# Editing a minibinder against a scallop metallo-beta-lactamase domain protein

The binder covers a surface made of beta strands and their adjoining loops, where hydrophobic side chains and exposed backbone mix with threonines and a few charges. This surface belongs to metallo-beta-lactamase domain-containing protein 1-like isoform X2 from Pecten maximus, and the sequence used may be one domain of that protein. All structures and effects on binding here are computed predictions, not measurements.

Target: MYEVIILKEGYSQTEGPGHQKACGTITLLKGPKNIIVDTGNPWDKDLILKGLEDNGILPFEVRFIVGTSALSDKVGNLNLFTGAIQIIAGKIFHHENYYLHAFHQGIPYEIDDDVEVVPTAGHTGSDVSVIVRNTKLGTVAVTGKYVSYVN

Starting binder, 81 residues: MKDYEKKAKEKFKDSPEEDQKIAESGGELFNSLLKSVGEDDLEALGDPFSSGKTLVFKISKPMSDEELQELLKELVKEEKQ

Predicted complex (target, then binder):
Amino acid sequence: MYEVIILKEGYSQTEGPGHQKACGTITLLKGPKNIIVDTGNPWDKDLILKGLEDNGILPFEVRFIVGTSALSDKVGNLNLFTGAIQIIAGKIFHHENYYLHAFHQGIPYEIDDDVEVVPTAGHTGSDVSVIVRNTKLGTVAVTGKYVSYVN
Amino acid sequence: MKDYEKKAKEKFKDSPEEDQKIAESGGELFNSLLKSVGEDDLEALGDPFSSGKTLVFKISKPMSDEELQELLKELVKEEKQ
Repeated sequence: MYEVIILKEGYSQTEGPGHQKACGTITLLKGPKNIIVDTGNPWDKDLILKGLEDNGILPFEVRFIVGTSALSDKVGNLNLFTGAIQIIAGKIFHHENYYLHAFHQGIPYEIDDDVEVVPTAGHTGSDVSVIVRNTKLGTVAVTGKYVSYVN
Repeated sequence: MKDYEKKAKEKFKDSPEEDQKIAESGGELFNSLLKSVGEDDLEALGDPFSSGKTLVFKISKPMSDEELQELLKELVKEEKQ
């Protein structure tokens, strides 16, 4: 059974003309295969390590990293998890090994019976979301979202 | 009462106008999804007003993988600026 834990809530904040502060949400899926969805900015390292420690997880026990997109505020700490399988920008890789998967055909990648990585092209053509079934809360979705309307 | 546009307006009333508009648009989108799926079947687990960032939410309604994928595609659609 997986537990969904938000380690950091992302935000976007205007600081002045042409100046914005932002960070992505960092989500831990604690379960049979520990997963982090989006690794934030580089300066989120200590927050991530503390969040893992609070949940009794060592960094090398993280089996998968999923990036909902390849934006800079979602890929900042991949280096903490070099032993994990990475699923980012429509690619699945471990170290220098890349494995083809038909995300472009709308086909989900199954991490296990309860966790899928589903193609949800939105902000980019290769965005993915994570569906976690059978949690205490039921089905939980973790998805990258961009809501910006002109007018 | 699950009115995320109203919650966005209250939370961001003192923020810069650009941030207010983004938060309210996020709230409107989530309200629209609540009306489409069912008010008791979809609930945000984190802060739904974090514009352009990851949204975490629970889905209490039984949905097929195809239905879930279609719902998620609507949530992540990028609007042209």

At the start, the binder's second strand pairs with the target backbone at Thr139, Ala141 and Thr143. Its third helix lies over target Thr120 and Ile131, and its second helix reaches target Gln13 and Thr14. Each variant is made from, and compared with, the best design so far, called the template. Edited residues always belong to the binder.

## Asp47 to Asn and Lys73 to Gln

Asp47 sits in a loop near the like charge of target Glu9, and Lys73, in the third helix, rests on target Thr120. With Asn47 and Gln73, the binder is predicted to associate about as readily as the template, which stays.

The Asn47 backbone hydrogen-bonds to Glu9, while Gln73 keeps the Thr120 contact and bonds to the backbone of target Ala121. Removing a repulsion and adding hydrogen bonds brings no clear net gain, perhaps because water satisfies these groups just as well.

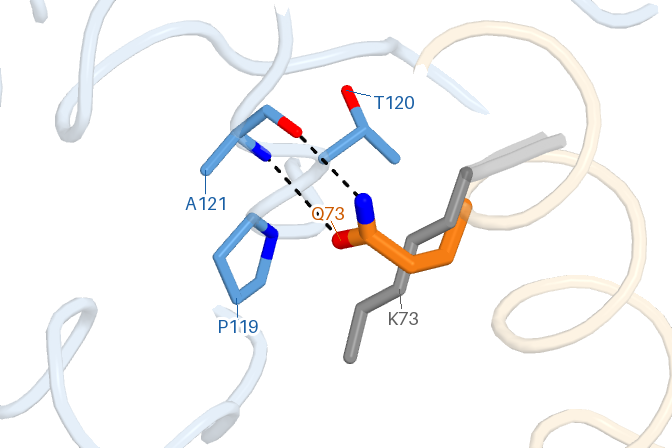
Lys73 to Gln near target Pro119, Thr120 and Ala121, with the old side chain gray, the new one orange and target residues blue. Here and below, any dashes link polar atoms that lie close in one sampled model; the description keeps to bonds found in a majority of the models.

## Phe57 to Tyr and Asp65 to His

Phe57, in the second strand, pairs with the backbone of target Ala141 and packs against it. Asp65, in the third helix, forms a salt bridge with target Arg133 but lies close to target Glu116. Predicted affinity following the two edits turns out lower, and neither is kept.

The variant has no reliable modelled pose. A hydroxyl at 57 may suit its nonpolar surroundings poorly, or His65 may be at fault, but the edits cannot be separated.

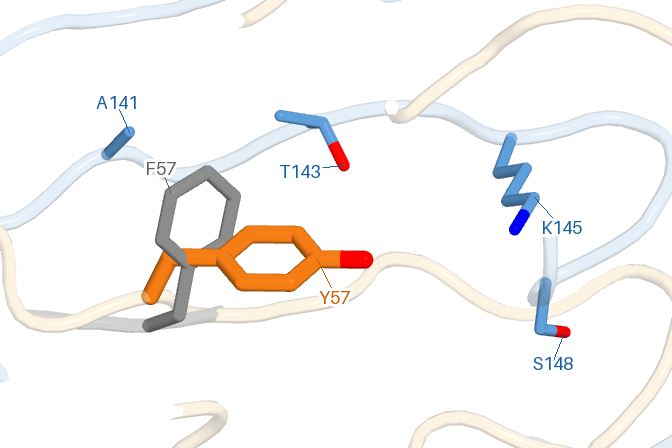
Phe57 to Tyr beside target Ala141, Thr143 and Lys145.

## Asp65 to Ser and Leu68 to Phe

Asp65 lies between target Glu116 and Arg133, and Leu68, one helical turn along, touches target Ile131. In the prediction, these edits render the binder stickier toward the target, and both enter the template.

Ser65 hydrogen-bonds to both charged residues and packs on target Val118. Phe68 spreads across target Thr120, Ser129, Ile131 and Ala141, although binder Lys53 loses its packing on target Gly10, Tyr11 and Cys23. A neutral hydroxyl plausibly suits a spot between opposite charges, and the ring covers more surface than leucine. Either could account for the gain.

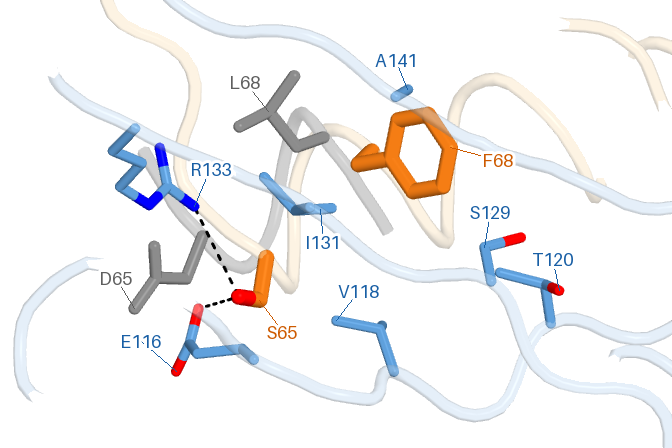
Asp65 to Ser and Leu68 to Phe among target Glu116, Arg133, Thr120, Ile131 and Ala141.

## Asp19 to Tyr and Ser65 to Asn

Asp19, in the second helix, packs on target Gln13 and Thr14 and hydrogen-bonds to the side chain and backbone of Thr14. Ser65 bonds to target Glu116 and Arg133. Introduce tyrosine and asparagine here and the result is a large decline in predicted binding, so the template stands.

No dependable pose emerges. Tyrosine probably cannot reproduce the compact carboxylate's hydrogen bonds, though Asn65 may also contribute.

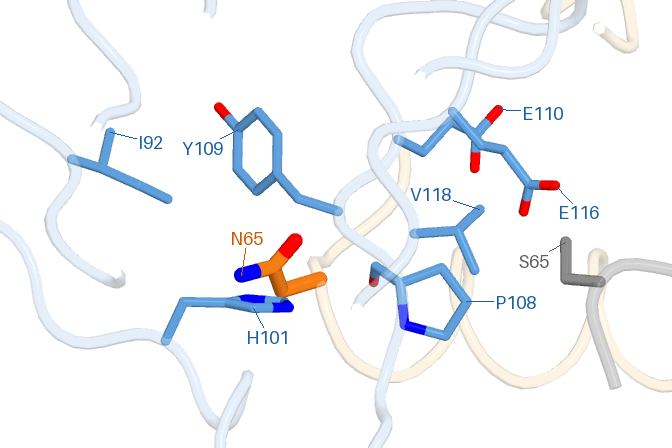
Ser65 to Asn, overlaid on the template's pose, with target Pro108, Glu116 and Val118.

## Ser51 to Glu and Ser64 to Asn

Both serines sit in loops, Ser51 grazing target Ser12 and Ser64 grazing target Arg133. The variant is predicted to associate less readily than the template and is set aside.

Glu51 gains a salt bridge with target Lys145, packing on Lys145 and Tyr149, and a backbone hydrogen bond to Ser12. Asn64 stays peripheral. Meanwhile binder Lys53 loses its backbone bond to Lys145, and binder Ile22 leaves Tyr149. The new contacts may simply displace more useful ones.

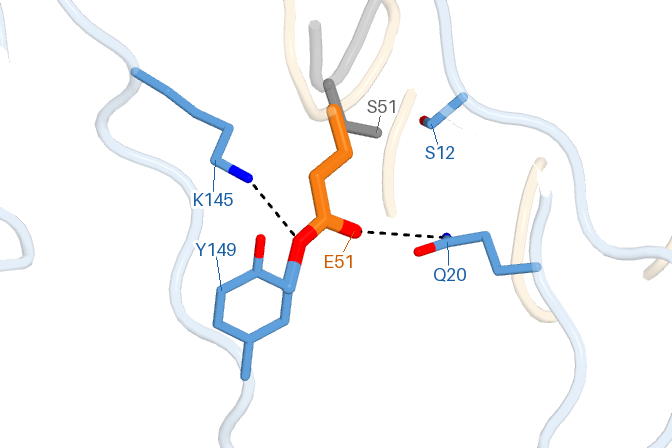
Ser51 to Glu near target Ser12, Lys145 and Tyr149.

## Ile22 to Lys and Leu55 to Ser

Ile22, in the second helix, packs on target Tyr149. Leu55, in the second strand, meets target Thr143 through both backbone and side chain. Computed affinity after these edits turns out lower, and the template is retained.

Lys22 only brushes target Ser12 and Gln20, and Ser55 keeps the backbone bond without the packing. Serine favors a strand less than leucine does and offers little nonpolar surface, which may matter, but neither edit is tested alone.

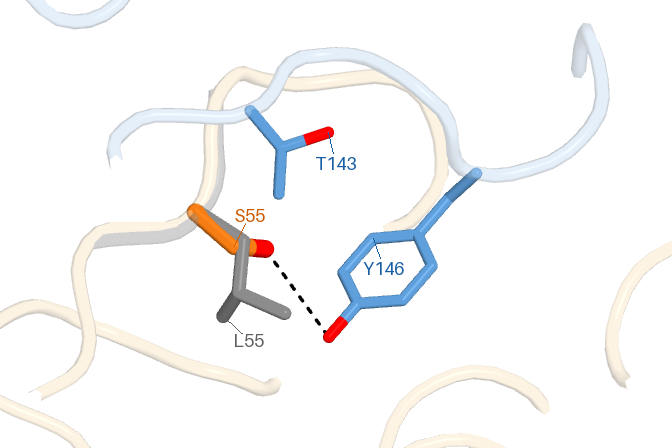
Leu55 to Ser beside target Thr143 and Tyr146.

## Lys53 to Gly

Lys53 lies in the loop leading into the second strand, where its backbone hydrogen-bonds to target Lys74 and to the backbone of target Lys145. Glycine here renders the binder stickier in the prediction, and it joins the template.

Gly53 makes only slight contact with Lys145, and binder Leu55 stops packing on target Thr143, so added contacts do not explain the gain. Glycine may let the loop turn more comfortably, and it removes a positive charge from the neighborhood of two target lysines.

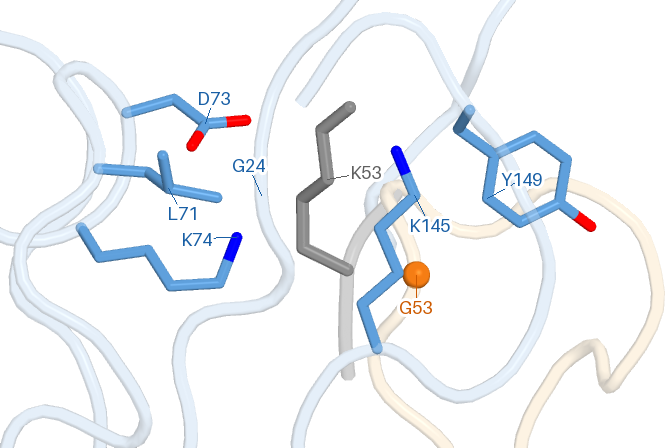
Lys53 to Gly near target Asp73, Lys74 and Lys145.

## Leu72 to Thr

Leu72, in the third helix, packs on target Thr120 and Thr143. Put threonine in its place and predicted binding declines, so leucine stays.

Thr72 reaches Thr120 alone, while binder Leu55 regains contact with Thr143. The shorter, more polar side chain probably fills this space less well, and its beta branching is also less favorable in a helix.

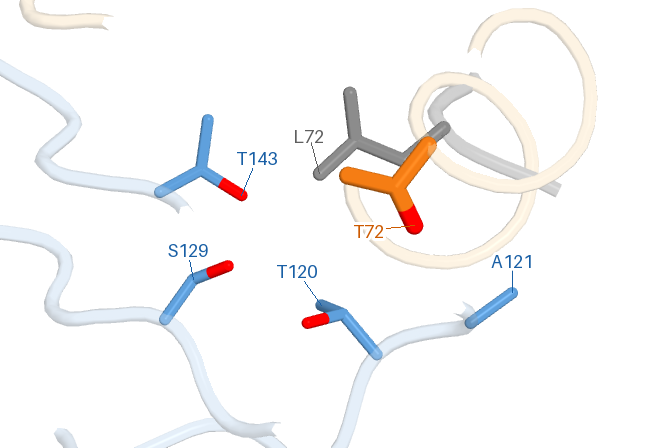
Leu72 to Thr with target Thr120, Ser129 and Thr143.

## Gly53 to Asn and Ser64 to Asn

These loop residues make only glancing contacts, Gly53 with target Lys145 and Ser64 with target Arg133. The double asparagine variant is expected to associate less readily than the template and is dropped.

Asn53 packs on target Gly10 and Tyr11 and bonds to the Gly10 backbone, while Asn64 still scarcely meets Arg133. The result fits a preference for glycine at 53. However, Asn64 appears in both this variant and the Glu51 one, so it could be responsible too.

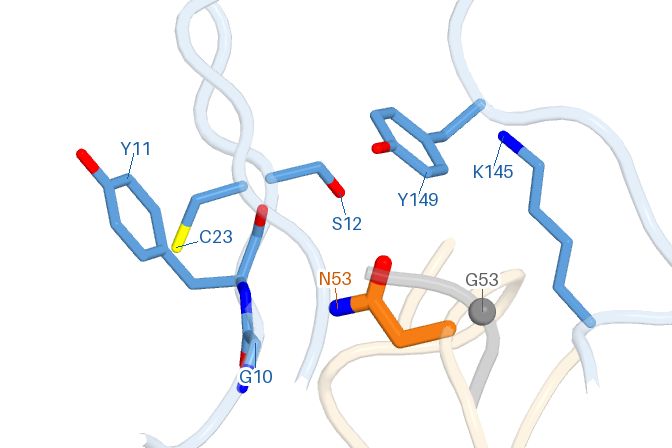
Gly53 to Asn near target Gly10, Tyr11 and Lys145.

## Leu45 to Tyr

Leu45 extends from a loop onto target Leu137 and Val140. Predicted affinity with tyrosine turns out far lower, and the edit is not carried forward.

Tyr45 keeps Leu137 and touches target Val4, but loses Val140. This aliphatic patch seems to fit a branched leucine better than a long, flat ring tipped with a hydroxyl. As the only edit, it marks 45 as a sensitive position.

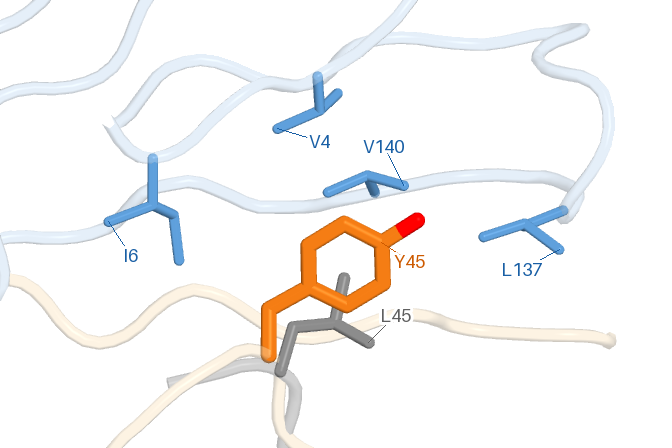
Leu45 to Tyr against target Val4, Ile6, Leu137 and Val140.

## Leu55 to Phe and Ser64 to Trp

Leu55 pairs with the backbone of target Thr143, and Ser64 lies at the fringe of target Arg133. The two aromatics render the binder far less sticky in the prediction, leaving the template unchanged.

There is no trustworthy pose to inspect. Extra bulk could disturb the strand pairing or the loop before the third helix, and the share of each edit is unknown.

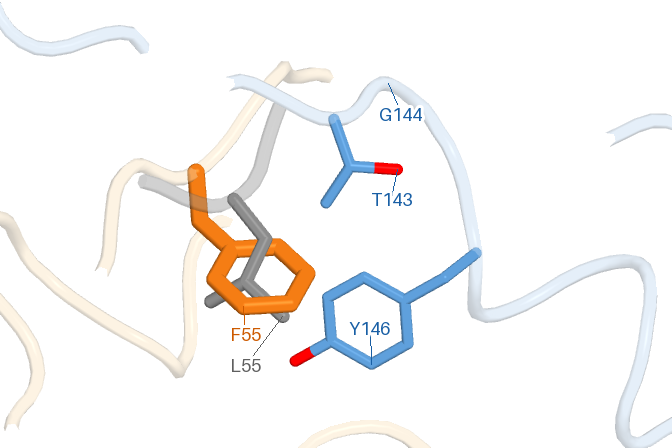
Leu55 to Phe beside target Thr143, Gly144 and Tyr146.

## Ile22 to Arg and Lys58 to Ala

In the current template, Ile22 only skims target Val147 and Ser148. Lys58, in the second strand, lightly touches target Leu137, Thr139 and Val140. Introduce arginine and alanine and predicted binding improves, so both are carried forward.

Arg22 brushes target Ser12, Thr14 and Gln20, and Ala58 keeps the same faint contacts as the lysine. These contacts do little to explain the gain. Arginine may suit the polar patch, or removing a charge beside hydrophobic residues may help.

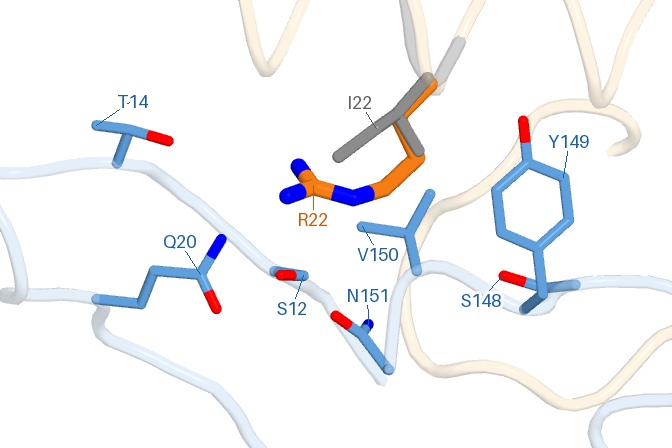
Ile22 to Arg near target Ser12, Thr14 and Gln20.

## Phe57 to Asn and Ala58 to Gly

Phe57 packs on target Ala141 and pairs with its backbone, while Ala58 grazes target Leu137, Thr139 and Val140. This variant is predicted to associate far less readily than the template and is discarded.

No pose is assigned with confidence. Asparagine and glycine both tend to weaken strands, and the aromatic ring is gone as well, so together they probably undermine the pairing with the target.

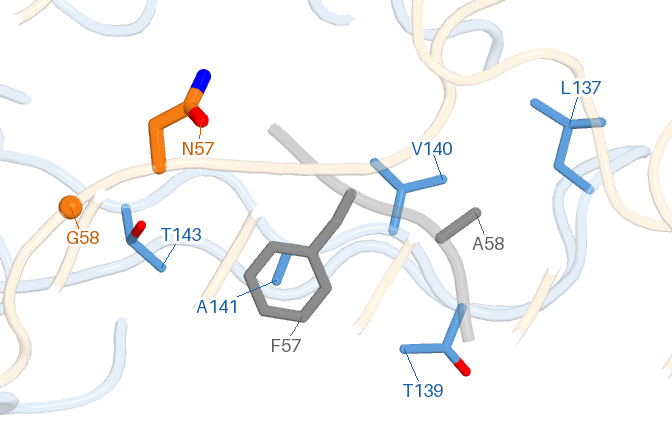
Phe57 to Asn and Ala58 to Gly, overlaid on the template's pose, with target Thr139, Val140 and Ala141.

## Met63 to Glu

Met63, in the loop before the third helix, hydrogen-bonds to target Arg133 through its backbone. Computed affinity with glutamate turns out much lower, and methionine remains.

The variant lacks a reliable pose. Glutamate could make the same backbone bond, so that contact does not explain the loss. The methionine side chain may instead support the binder's own hydrophobic packing, where a charge would be costly.

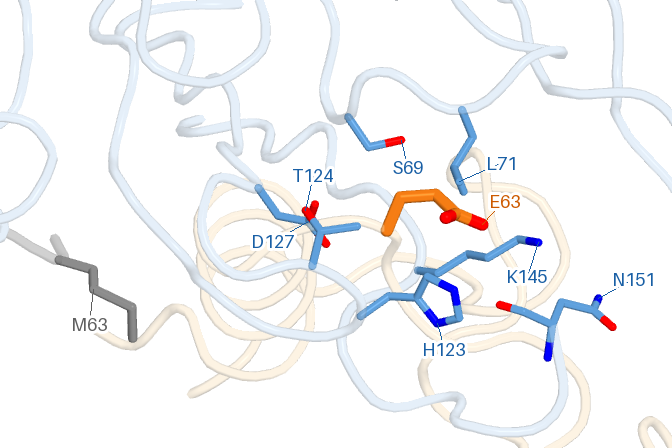
Met63 to Glu, overlaid on the template's pose, with target Leu71, His123 and Asp127.

## Asp47 to Val and Gly53 to Asp

Asp47 packs on target Glu9 and bonds to it through the backbone, despite their like charges. Gly53 now shows a backbone hydrogen bond with target Lys145. The edits render the binder much less sticky in the prediction, and neither is adopted.

Val47 nearly loses touch with Glu9. Asp53 forms a salt bridge with target Lys74 and bonds to the backbone of target Thr25, but the Lys145 bond disappears. Both edits may reshape the loop at a cost that the salt bridge cannot repay.

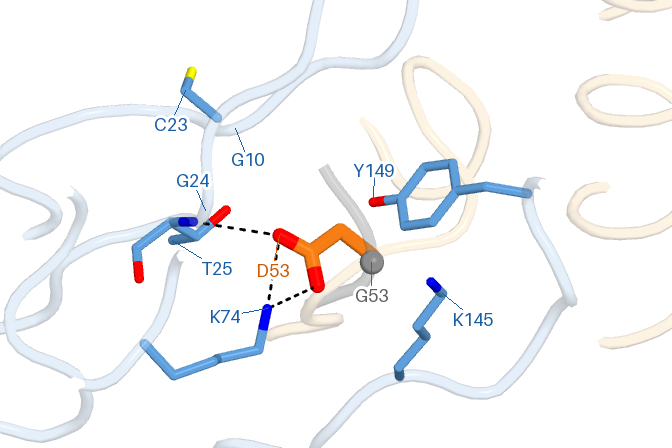
Gly53 to Asp near target Thr25, Lys74 and Lys145.

## Gly53 to Leu and Ile59 to Ser

Gly53 pairs with the backbone of target Lys145, and Ile59, in the second strand, with that of target Thr139. Introduce leucine and serine and a steep decline in binding is predicted, so the template holds.

Both backbone bonds survive, leaving the loss unexplained by these contacts. Leucine may strain a loop that prefers glycine, or serine may deprive the strand of hydrophobic support.

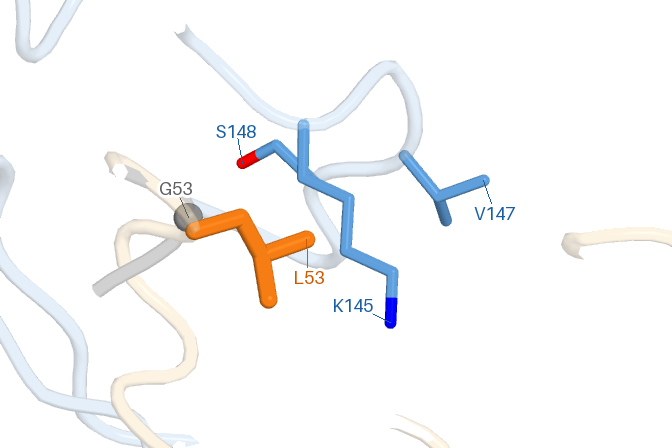
Gly53 to Leu beside target Lys145, Val147 and Ser148.

## Ser65 to Phe

Ser65 hydrogen-bonds to target Glu116 and Arg133. The phenylalanine variant is expected to associate about as readily as the template, which keeps its serine.

Phe65 packs on target Glu116, Ile131 and Arg133. Binder Gln69 trades its bonds to the backbone of target Gly106 and Pro119 for one to Glu116, and binder Met63 loses its bond to Arg133. Packing appears to compensate for the lost hydrogen bonds, so this position need not be small or polar.

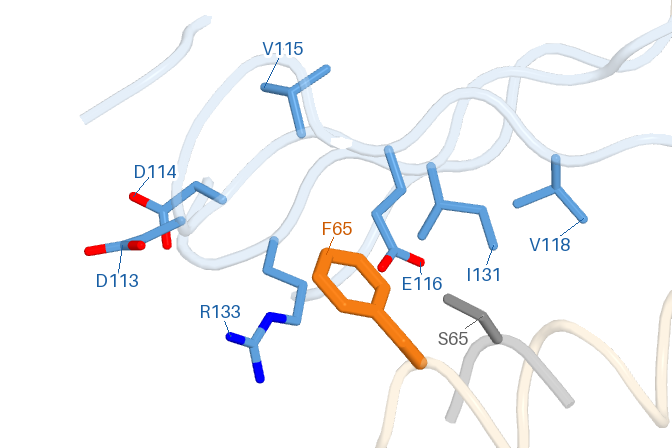
Ser65 to Phe among target Glu116, Val118, Ile131 and Arg133.

## Glu5 to Lys and Leu75 to Val

Neither Glu5, in the first helix, nor Leu75, in the third, has a steady target contact in the template. Predicted affinity following these edits turns out higher, and both are kept.

The new residues make no steady contact either. Elsewhere, binder Arg22 gains packing on target Ser12, Leu45 on target Val4, and Ser65 on target Val118. The effect seems indirect, perhaps a small shift in how the binder settles, and cannot be assigned to one edit.

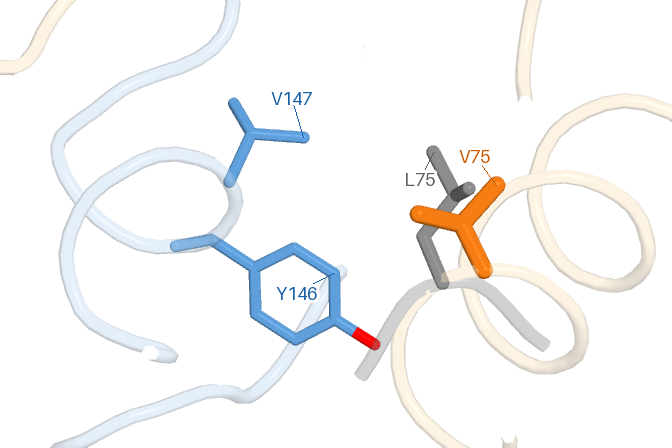
Leu75 to Val with target Tyr146 and Val147.

## What the predictions favor on this target

The best design carries Glu5 to Lys, Ile22 to Arg, Lys53 to Gly, Lys58 to Ala, Asp65 to Ser, Leu68 to Phe and Leu75 to Val. It is predicted to bind far better than the start, with a confidently modelled interface.

Final binder: MKDYKKKAKEKFKDSPEEDQKRAESGGELFNSLLKSVGEDDLEALGDPFSSGGTLVFAISKPMSSEEFQELLKEVVKEEKQ

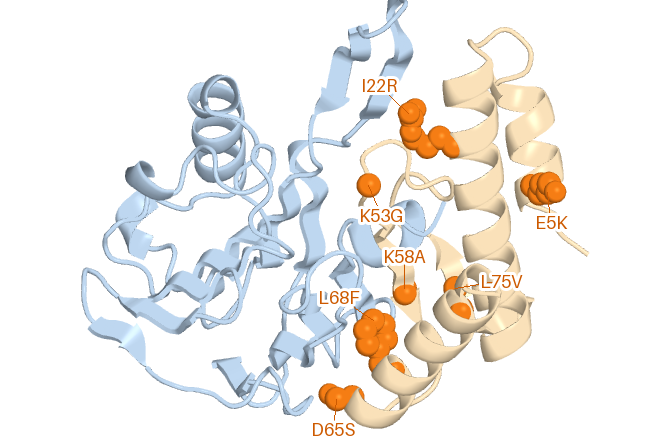
The final complex, with the target pale blue, the binder pale orange and side chains that differ from the start as orange spheres.

The predictions favor a binder strand whose residues 55, 57 and 59 pair with target Thr143, Ala141 and Thr139. Leucine, phenylalanine and isoleucine are the preferred side chains there, though every replacement came with a second edit. Single edits support glycine at 53, leucine at 45 against target Val4, Leu137 and Val140, methionine at 63, and leucine at 72 over target Thr120.

The favored design also lays binder Phe68 across target Thr120, Ser129, Ile131, Ala141 and Thr143, and keeps binder Asp19 bonded to target Thr14. Position 65, facing target Glu116 and Arg133, accepts neutral serine or phenylalanine about equally.

The predictions argue against tyrosine at 45, glutamate at 63 and threonine at 72, and less directly against any side chain at 53 or strand-weakening residues from 55 to 59. They give no reason to add salt bridges or hydrogen bonds at the expense of the loop's fit and the hydrophobic packing around the paired strand.